Engineer: The target is a YCII-related domain-containing protein from Actinomycetes: MRYLLIHKLDESRPEAWNPSPEFIEAMGAFMTECAESGVLLAAEGVHDSSEGAIIRKTGSGTSVTDGPFTEAREVIGGFAVLQVDSREQAIELGQRFAGLFEEVSVEVRRVMEFEDLPDDVQTQQGSHDIEAVQGGLRP

The starting design is a 75-residue minibinder: GLSLRERGEREIQQRTLYRLFQIQFKHYHQRALEAGDRERAEAYLRFYEEVRRLYEAGEIDVREAVAALRRLMSR

Where does it sit?

Analyst: Against a target helix running through P21 to E36, and the neighbouring stretch from L40 to E44, which is mostly strand. The binder's first helix reaches both, while its third lies along the target helix. All structures and outcomes here are computed predictions, untested by experiment.

Engineer: The first variant swaps Q to Y at position 24 and R to Y at position 70. What happens?

Analyst: Binder Q24, in the first helix, grazes target G28 and T32, while R70, in the third, rests against A29 and T32. The pair is predicted to be harmful, so the start remains our reference, the best design so far. The variant cannot be placed reliably, perhaps because the rings crowd the target helix.

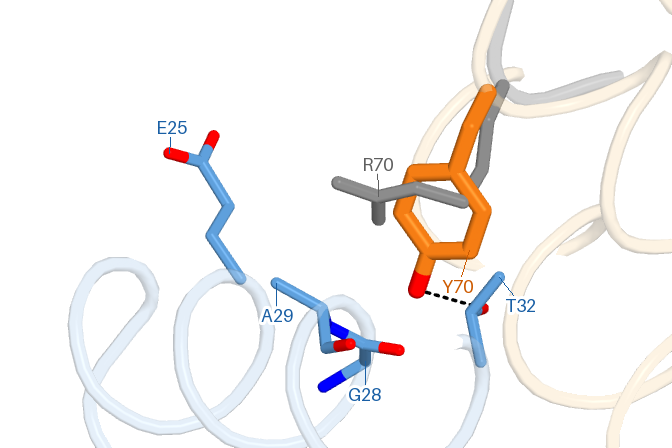
R to Y at position 70, with the old side chain gray, the new one orange, and target E25, G28, A29 and T32 blue. Each close-up shows one of several predicted models, with close polar atoms joined by dashes; the discussion ignores those that don't recur across predictions.

Engineer: What about K to R at position 26 and Y to I at position 44?

Analyst: These sit in the first and second helices, without steady target contact. The predicted effect is positive, and this becomes the reference. Neither new residue engages the target, and binder L4 loses target A132, so the contacts don't explain the gain.

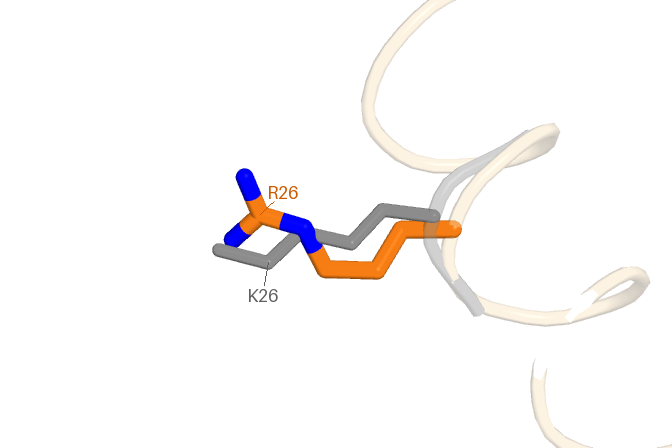
K to R at position 26, with no target residue close enough to show.

Engineer: And V to R at position 62?

Analyst: V62, in the third helix, has no regular partner on the target. The variant is less likely to bind, by the model, and is dropped. Its placement is uncertain, leaving the cause unclear.

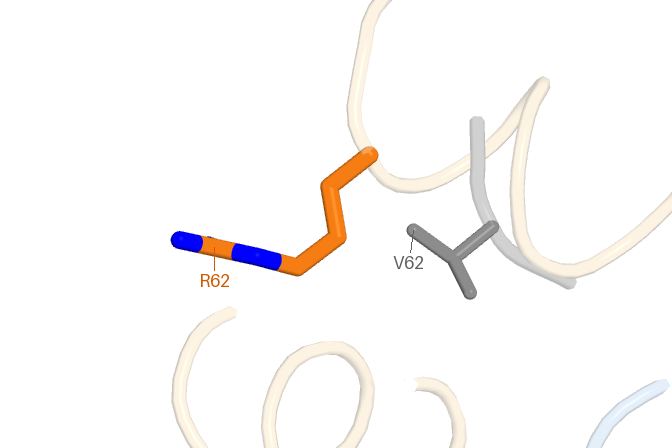
V to R at position 62, overlaid on the reference pose, with no target residue nearby.

Engineer: Suppose V to R at position 62 comes with M to Q at position 73?

Analyst: Like V62, M73 lies in the third helix without lasting target contact. The predicted effect is strongly positive, and both swaps are kept. The pose shifts: R62 hydrogen-bonds to the backbone of target A35 and E36 and lies against G38, while Q73 bonds to target T32 and the G28 backbone. Binder V66 gains contact with A35 and E36, and L69 with T32, as L17 and R63 lose contacts there. Arginine suits the exposed carbonyls at a helix end, but it is harmful alone, so Q73 may support the pose that lets it reach them.

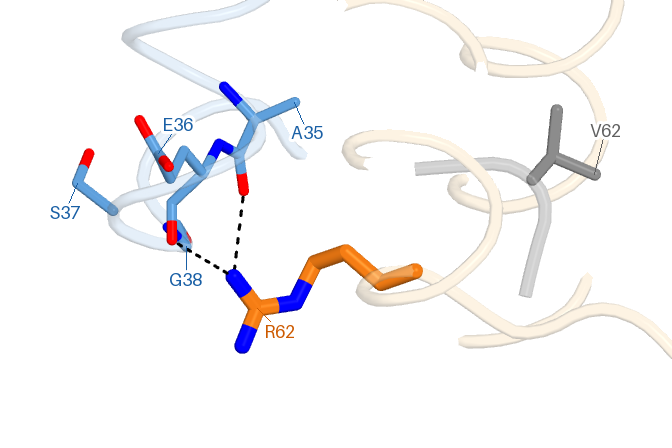
V to R at position 62, with the old binder overlaid on the new pose beside target A35, E36, S37 and G38.

Engineer: How about R to Y at position 5 and L to G at position 17?

Analyst: Both are in the first helix, where R5 now has no steady partner and L17 brushes target A35 and L40. This is predicted to be very harmful, and the reference stands. No dependable pose emerges. Glycine may loosen the helix and remove hydrophobic cover, though either swap could be responsible.

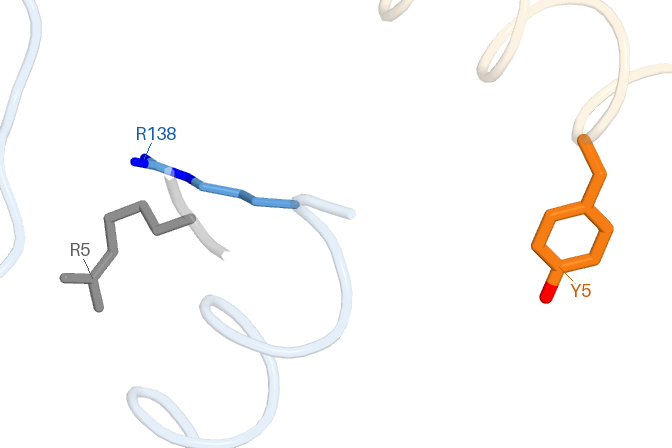
R to Y at position 5, overlaid on the reference pose near target R138.

Engineer: What does L to R at position 4 do?

Analyst: L4, early in the first helix, only skims target G135. The swap is predicted to be helpful and is carried forward. R4 makes no steady contact, though binder L17 regains target A35. A charged side chain may suit this peripheral spot better.

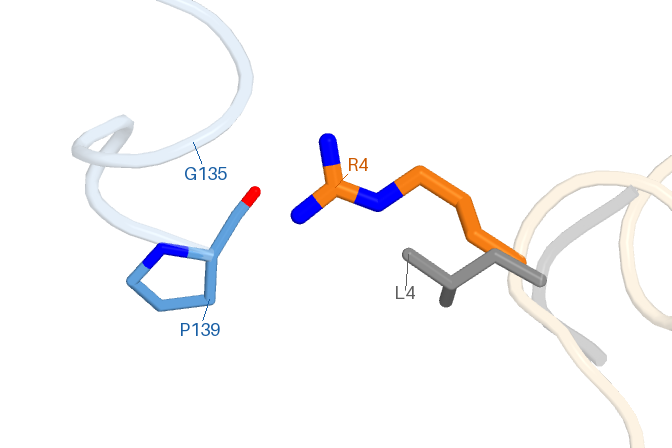
L to R at position 4, near target G135 and P139.

Engineer: And F to L at position 47?

Analyst: F47, in the second helix, doesn't engage the target. The predicted effect is strongly negative, so the swap is rejected. The binder has no reliable placement; losing the ring might disturb its own packing.

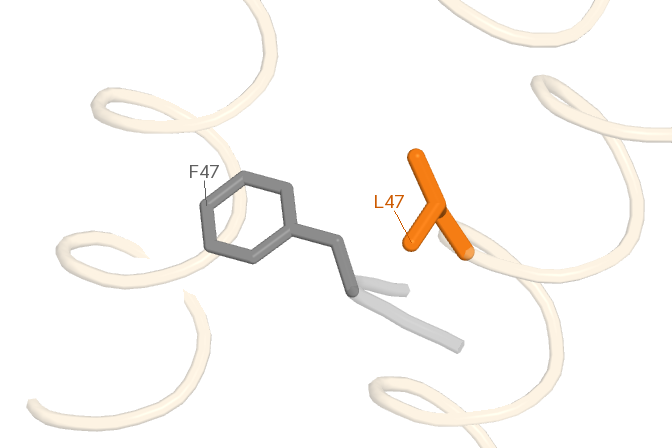
F to L at position 47, with no target residue in range.

Engineer: What of R to L at position 4 with E to A at position 11?

Analyst: Neither first-helix residue holds on to the target. The pair is predicted to be harmless, with no gain, so the reference stays. The replacements make no steady contacts either, and nothing at the interface explains why undoing the earlier swap costs nothing here.

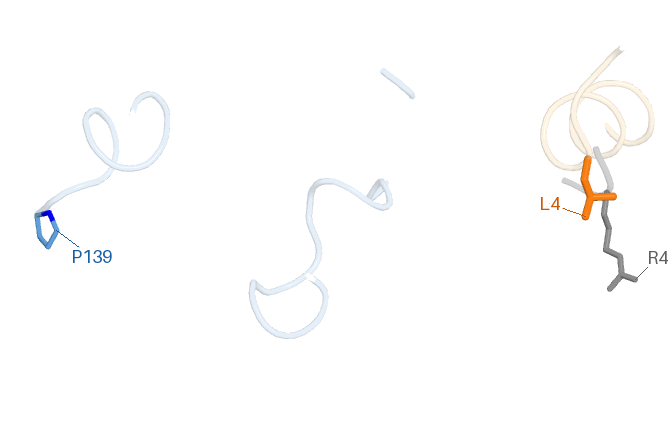
R to L at position 4, near target P139.

Engineer: Then R to M at position 4 and Q to W at position 24?

Analyst: R4 has no fixed partner, but Q24 now hydrogen-bonds to the backbone of target I24. By the model, this variant is far less likely to bind, and it is set aside. Its pose is unresolved. Tryptophan may be too bulky beside target G28, although its effect isn't isolated.

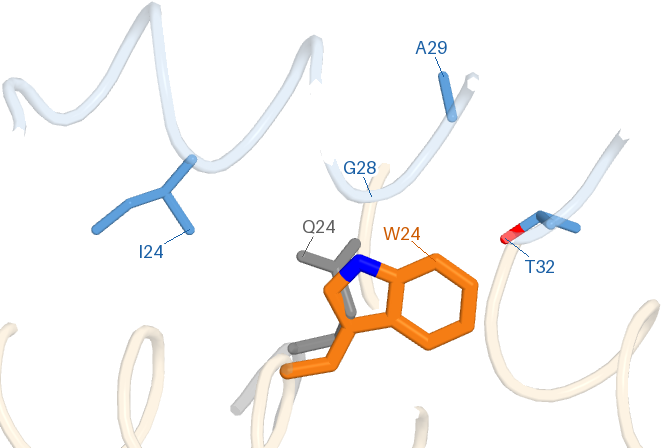
Q to W at position 24, beside target I24, G28, A29 and T32.

Engineer: What if R goes to M at both positions 19 and 70?

Analyst: R19, in the first helix, forms a salt bridge with target E44; R70 forms one with E36 and touches T32. The swaps are predicted to be very harmful, so both arginines stay. No trustworthy pose results. Methionine cannot pair with those acidic residues, a likely reason, but the two losses can't be separated.

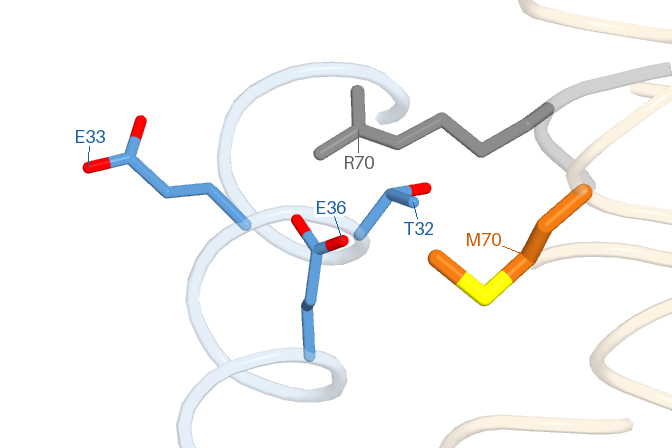
R to M at position 70, overlaid on the reference pose by target T32, E33 and E36.

Engineer: And I to M at position 23?

Analyst: Binder I23, in the first helix, lightly touches target I24. The predicted effect is neutral, and the reference is unchanged. M23 has no steady contact, and binder T16 loses its bond to the target A43 backbone. Position 23 seems marginal to the interface.

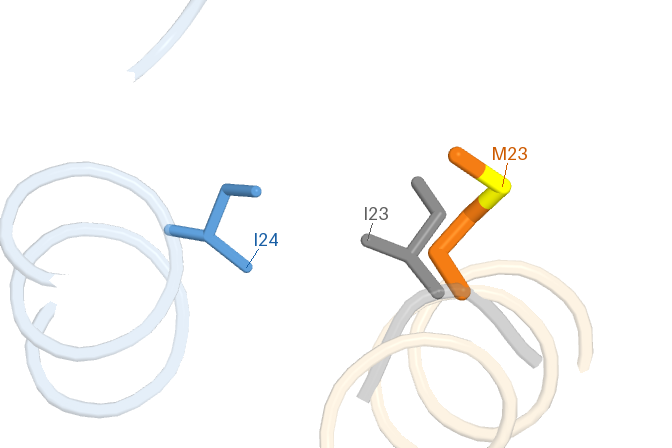
I to M at position 23, beside target I24.

Engineer: How do I to Y at position 12 and T to I at position 16 fare?

Analyst: Both face the target strand from the first helix. I12 grazes L41 and A42, while T16 nestles against L40, A42 and A43 and hydrogen-bonds to the A43 backbone. The predicted effect is strongly negative, and neither is kept. The pose becomes uncertain. Isoleucine lacks the hydroxyl for that bond, and either larger residue could crowd the strand.

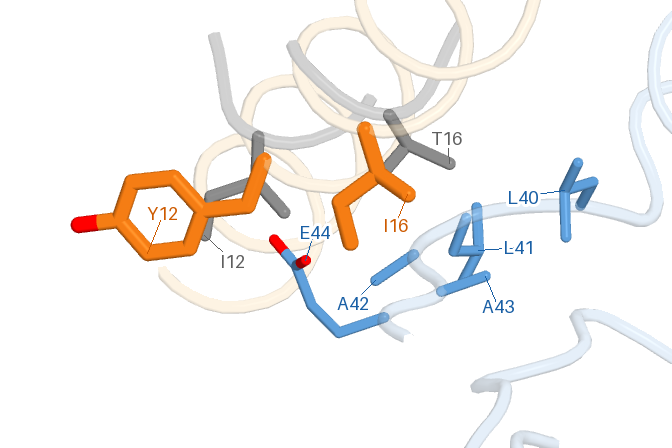
T to I at position 16 and I to Y at position 12, overlaid on the reference pose along target L40 to E44.

Engineer: What about F to L at position 47 together with I to F at position 60?

Analyst: Neither F47 nor I60, in a binder loop, has steady target contact. The pair is predicted to be helpful and becomes the reference. The new residues also stay off the target, while binder R62 settles against target A35 and L17 leaves it. Since L47 alone is very harmful, F60 may restore internal packing lost with the other ring.

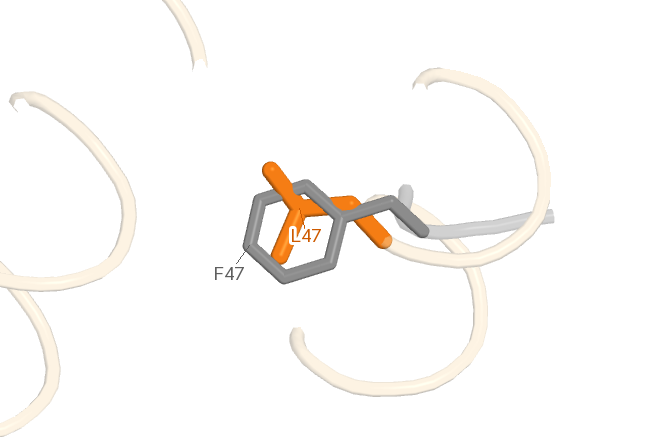
F to L at position 47, with no target residue near enough to draw.

Engineer: And Q to M at position 24 with R to F at position 71?

Analyst: Q24 bonds to the target I24 backbone and lies against G28; R71, in the third helix, has no target partner. These are predicted to be harmless but aren't adopted. M24 keeps the G28 contact without the bond, and F71 stays unengaged. A slim, flexible shape may matter more at 24 than the hydrogen bond.

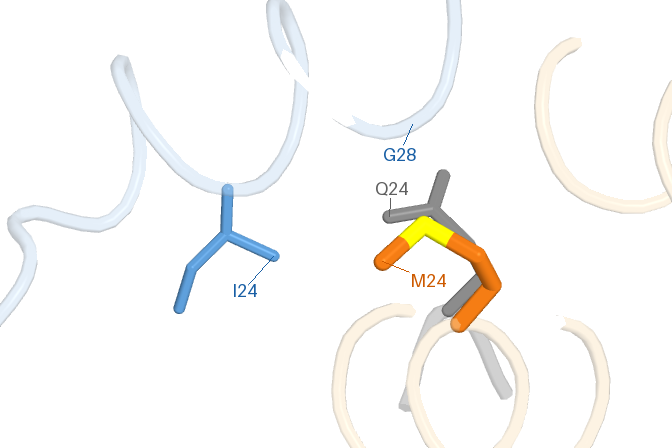
Q to M at position 24, beside target I24 and G28.

Engineer: What comes of R to E at position 10 and T to S at position 16?

Analyst: R10, in the first helix, has no lasting target contact, while T16 meets target L40, A42 and A43. The variant is about as likely to bind, by the model, so the reference holds. S16 keeps the A42 contact and A43 backbone bond, binder Q13 gains target L41, and E10 finds no partner. A small hydroxyl-bearing residue appears sufficient at 16.

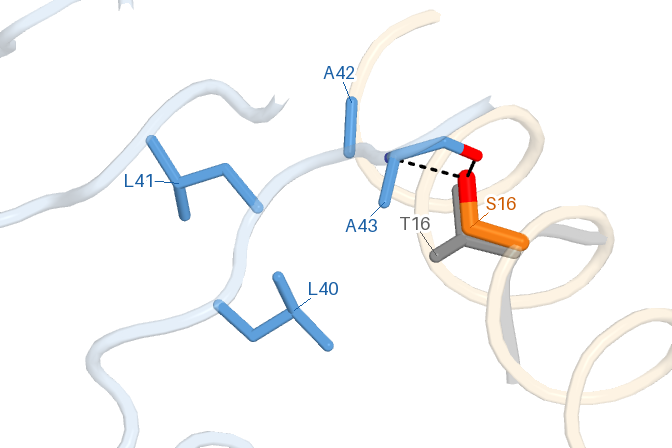
T to S at position 16, against target L40, L41, A42 and A43.

Engineer: How about R to L at both positions 4 and 62?

Analyst: R4 now touches target G136, and R62 bonds to the A35 and E36 backbone while contacting G38. The predicted effect is strongly negative, so both arginines remain. L4 merely brushes G136, and L62 skims A35. Binder V66 loses A35 and E36, Q24 moves its bond from target I24 to T32, and Q13 and L17 gain L41 and A35, respectively. Leucine's side chain cannot bond to the helix end, probably the main cost, though position 4 may contribute.

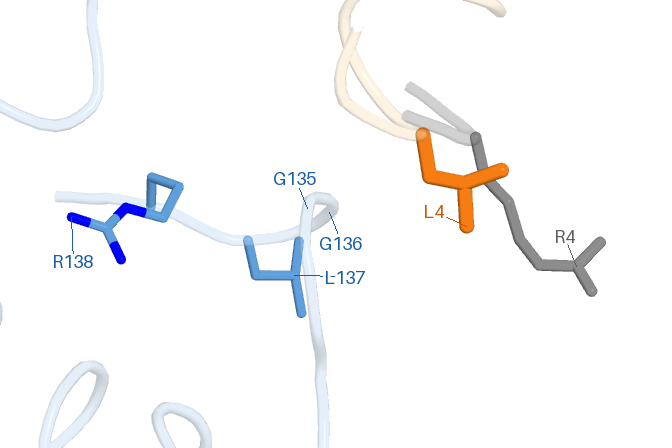
R to L at position 4, near target G135, G136, L137 and R138.

Engineer: And T to Y at position 16 with Q to Y at position 24?

Analyst: Both original residues hydrogen-bond to target backbone, T16 at A43 and Q24 at I24. The variant is much less likely to bind, by the model, and is discarded. It finds no convincing pose. Rings probably fit poorly so close to the backbone, though neither swap can be blamed alone.

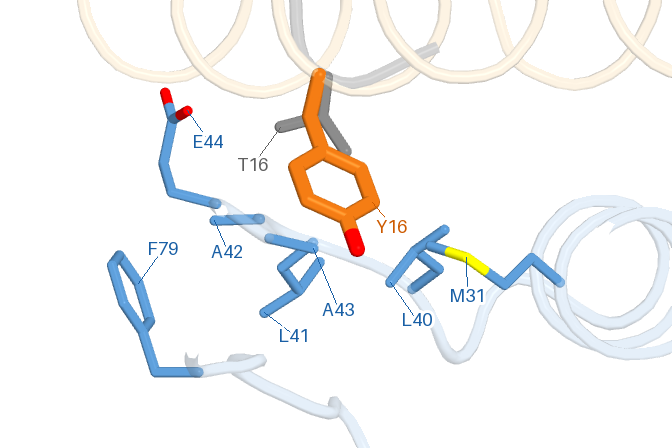
T to Y at position 16, overlaid on the reference pose near target M31, L40 to E44 and F79.

Engineer: What about T to S at position 16 with E to R at position 49?

Analyst: T16 sits against target L40, A42 and A43; E49, in the second helix, has no target partner. The predicted effect is neutral, leaving the reference in place. S16 again keeps A42 and the A43 bond, binder Q13 gains target L41, and R49 stays unengaged. This again suggests the hydroxyl matters more than threonine's methyl.

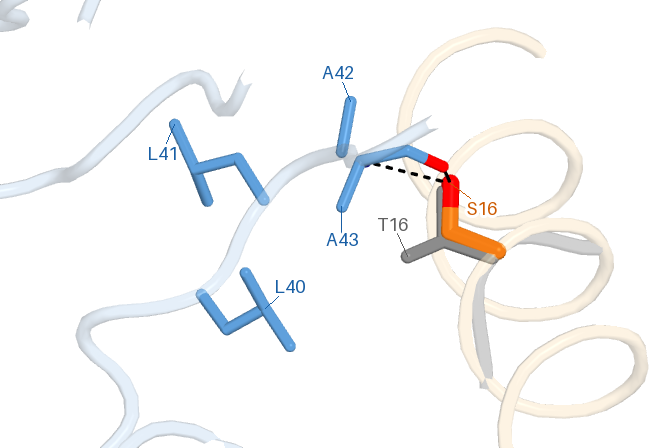
T to S at position 16, beside target L40 to A43.

Engineer: Which design comes out best?

Analyst: The one carrying R4, R26, I44, L47, F60, R62 and Q73. By the model, it is far more likely to bind than the start, with a confidently predicted interface: GLSRRERGEREIQQRTLYRLFQIQFRHYHQRALEAGDRERAEAILRLYEEVRRLYEAGEFDRREAVAALRRLQSR

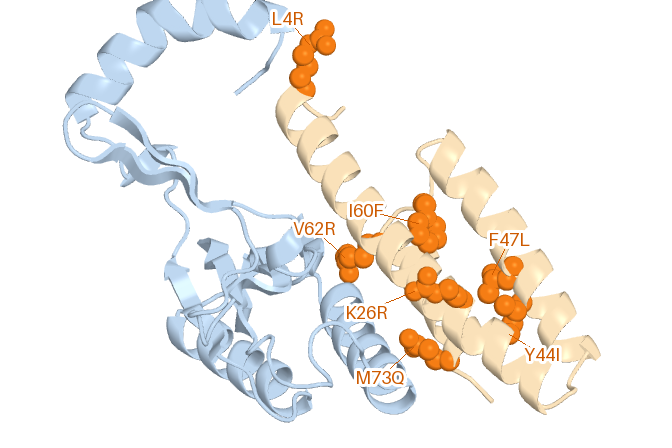
The final complex, with the target pale blue, the binder pale orange and side chains changed from the start as orange spheres.

Engineer: So what does this target want from a binder?

Analyst: The predictions favor polar side chains that reach its exposed backbone. On the target helix, that means binder R62 and Q73 together. Along the strand, it means threonine or serine at 16 bonding to target A43, with Q13 bonding to L40. Position 24 accepts slender glutamine or methionine opposite target G28.

They also favor arginines facing the target's glutamates: R19 with E44, R31 with E25 and R70 with E36. Binder L20 covers target M31, H27 and Y28 meet E25, and V66 and L69 line the helix, though these five and R31 are never varied.

The predictions argue against aromatic rings at 24, bulky residues at 16, glycine at 17, and hydrophobic replacements for R19, R62 or R70, with the caution that all of this comes from paired swaps. Swaps are best judged in context: L47 is favored only alongside F60, and R62 only alongside Q73.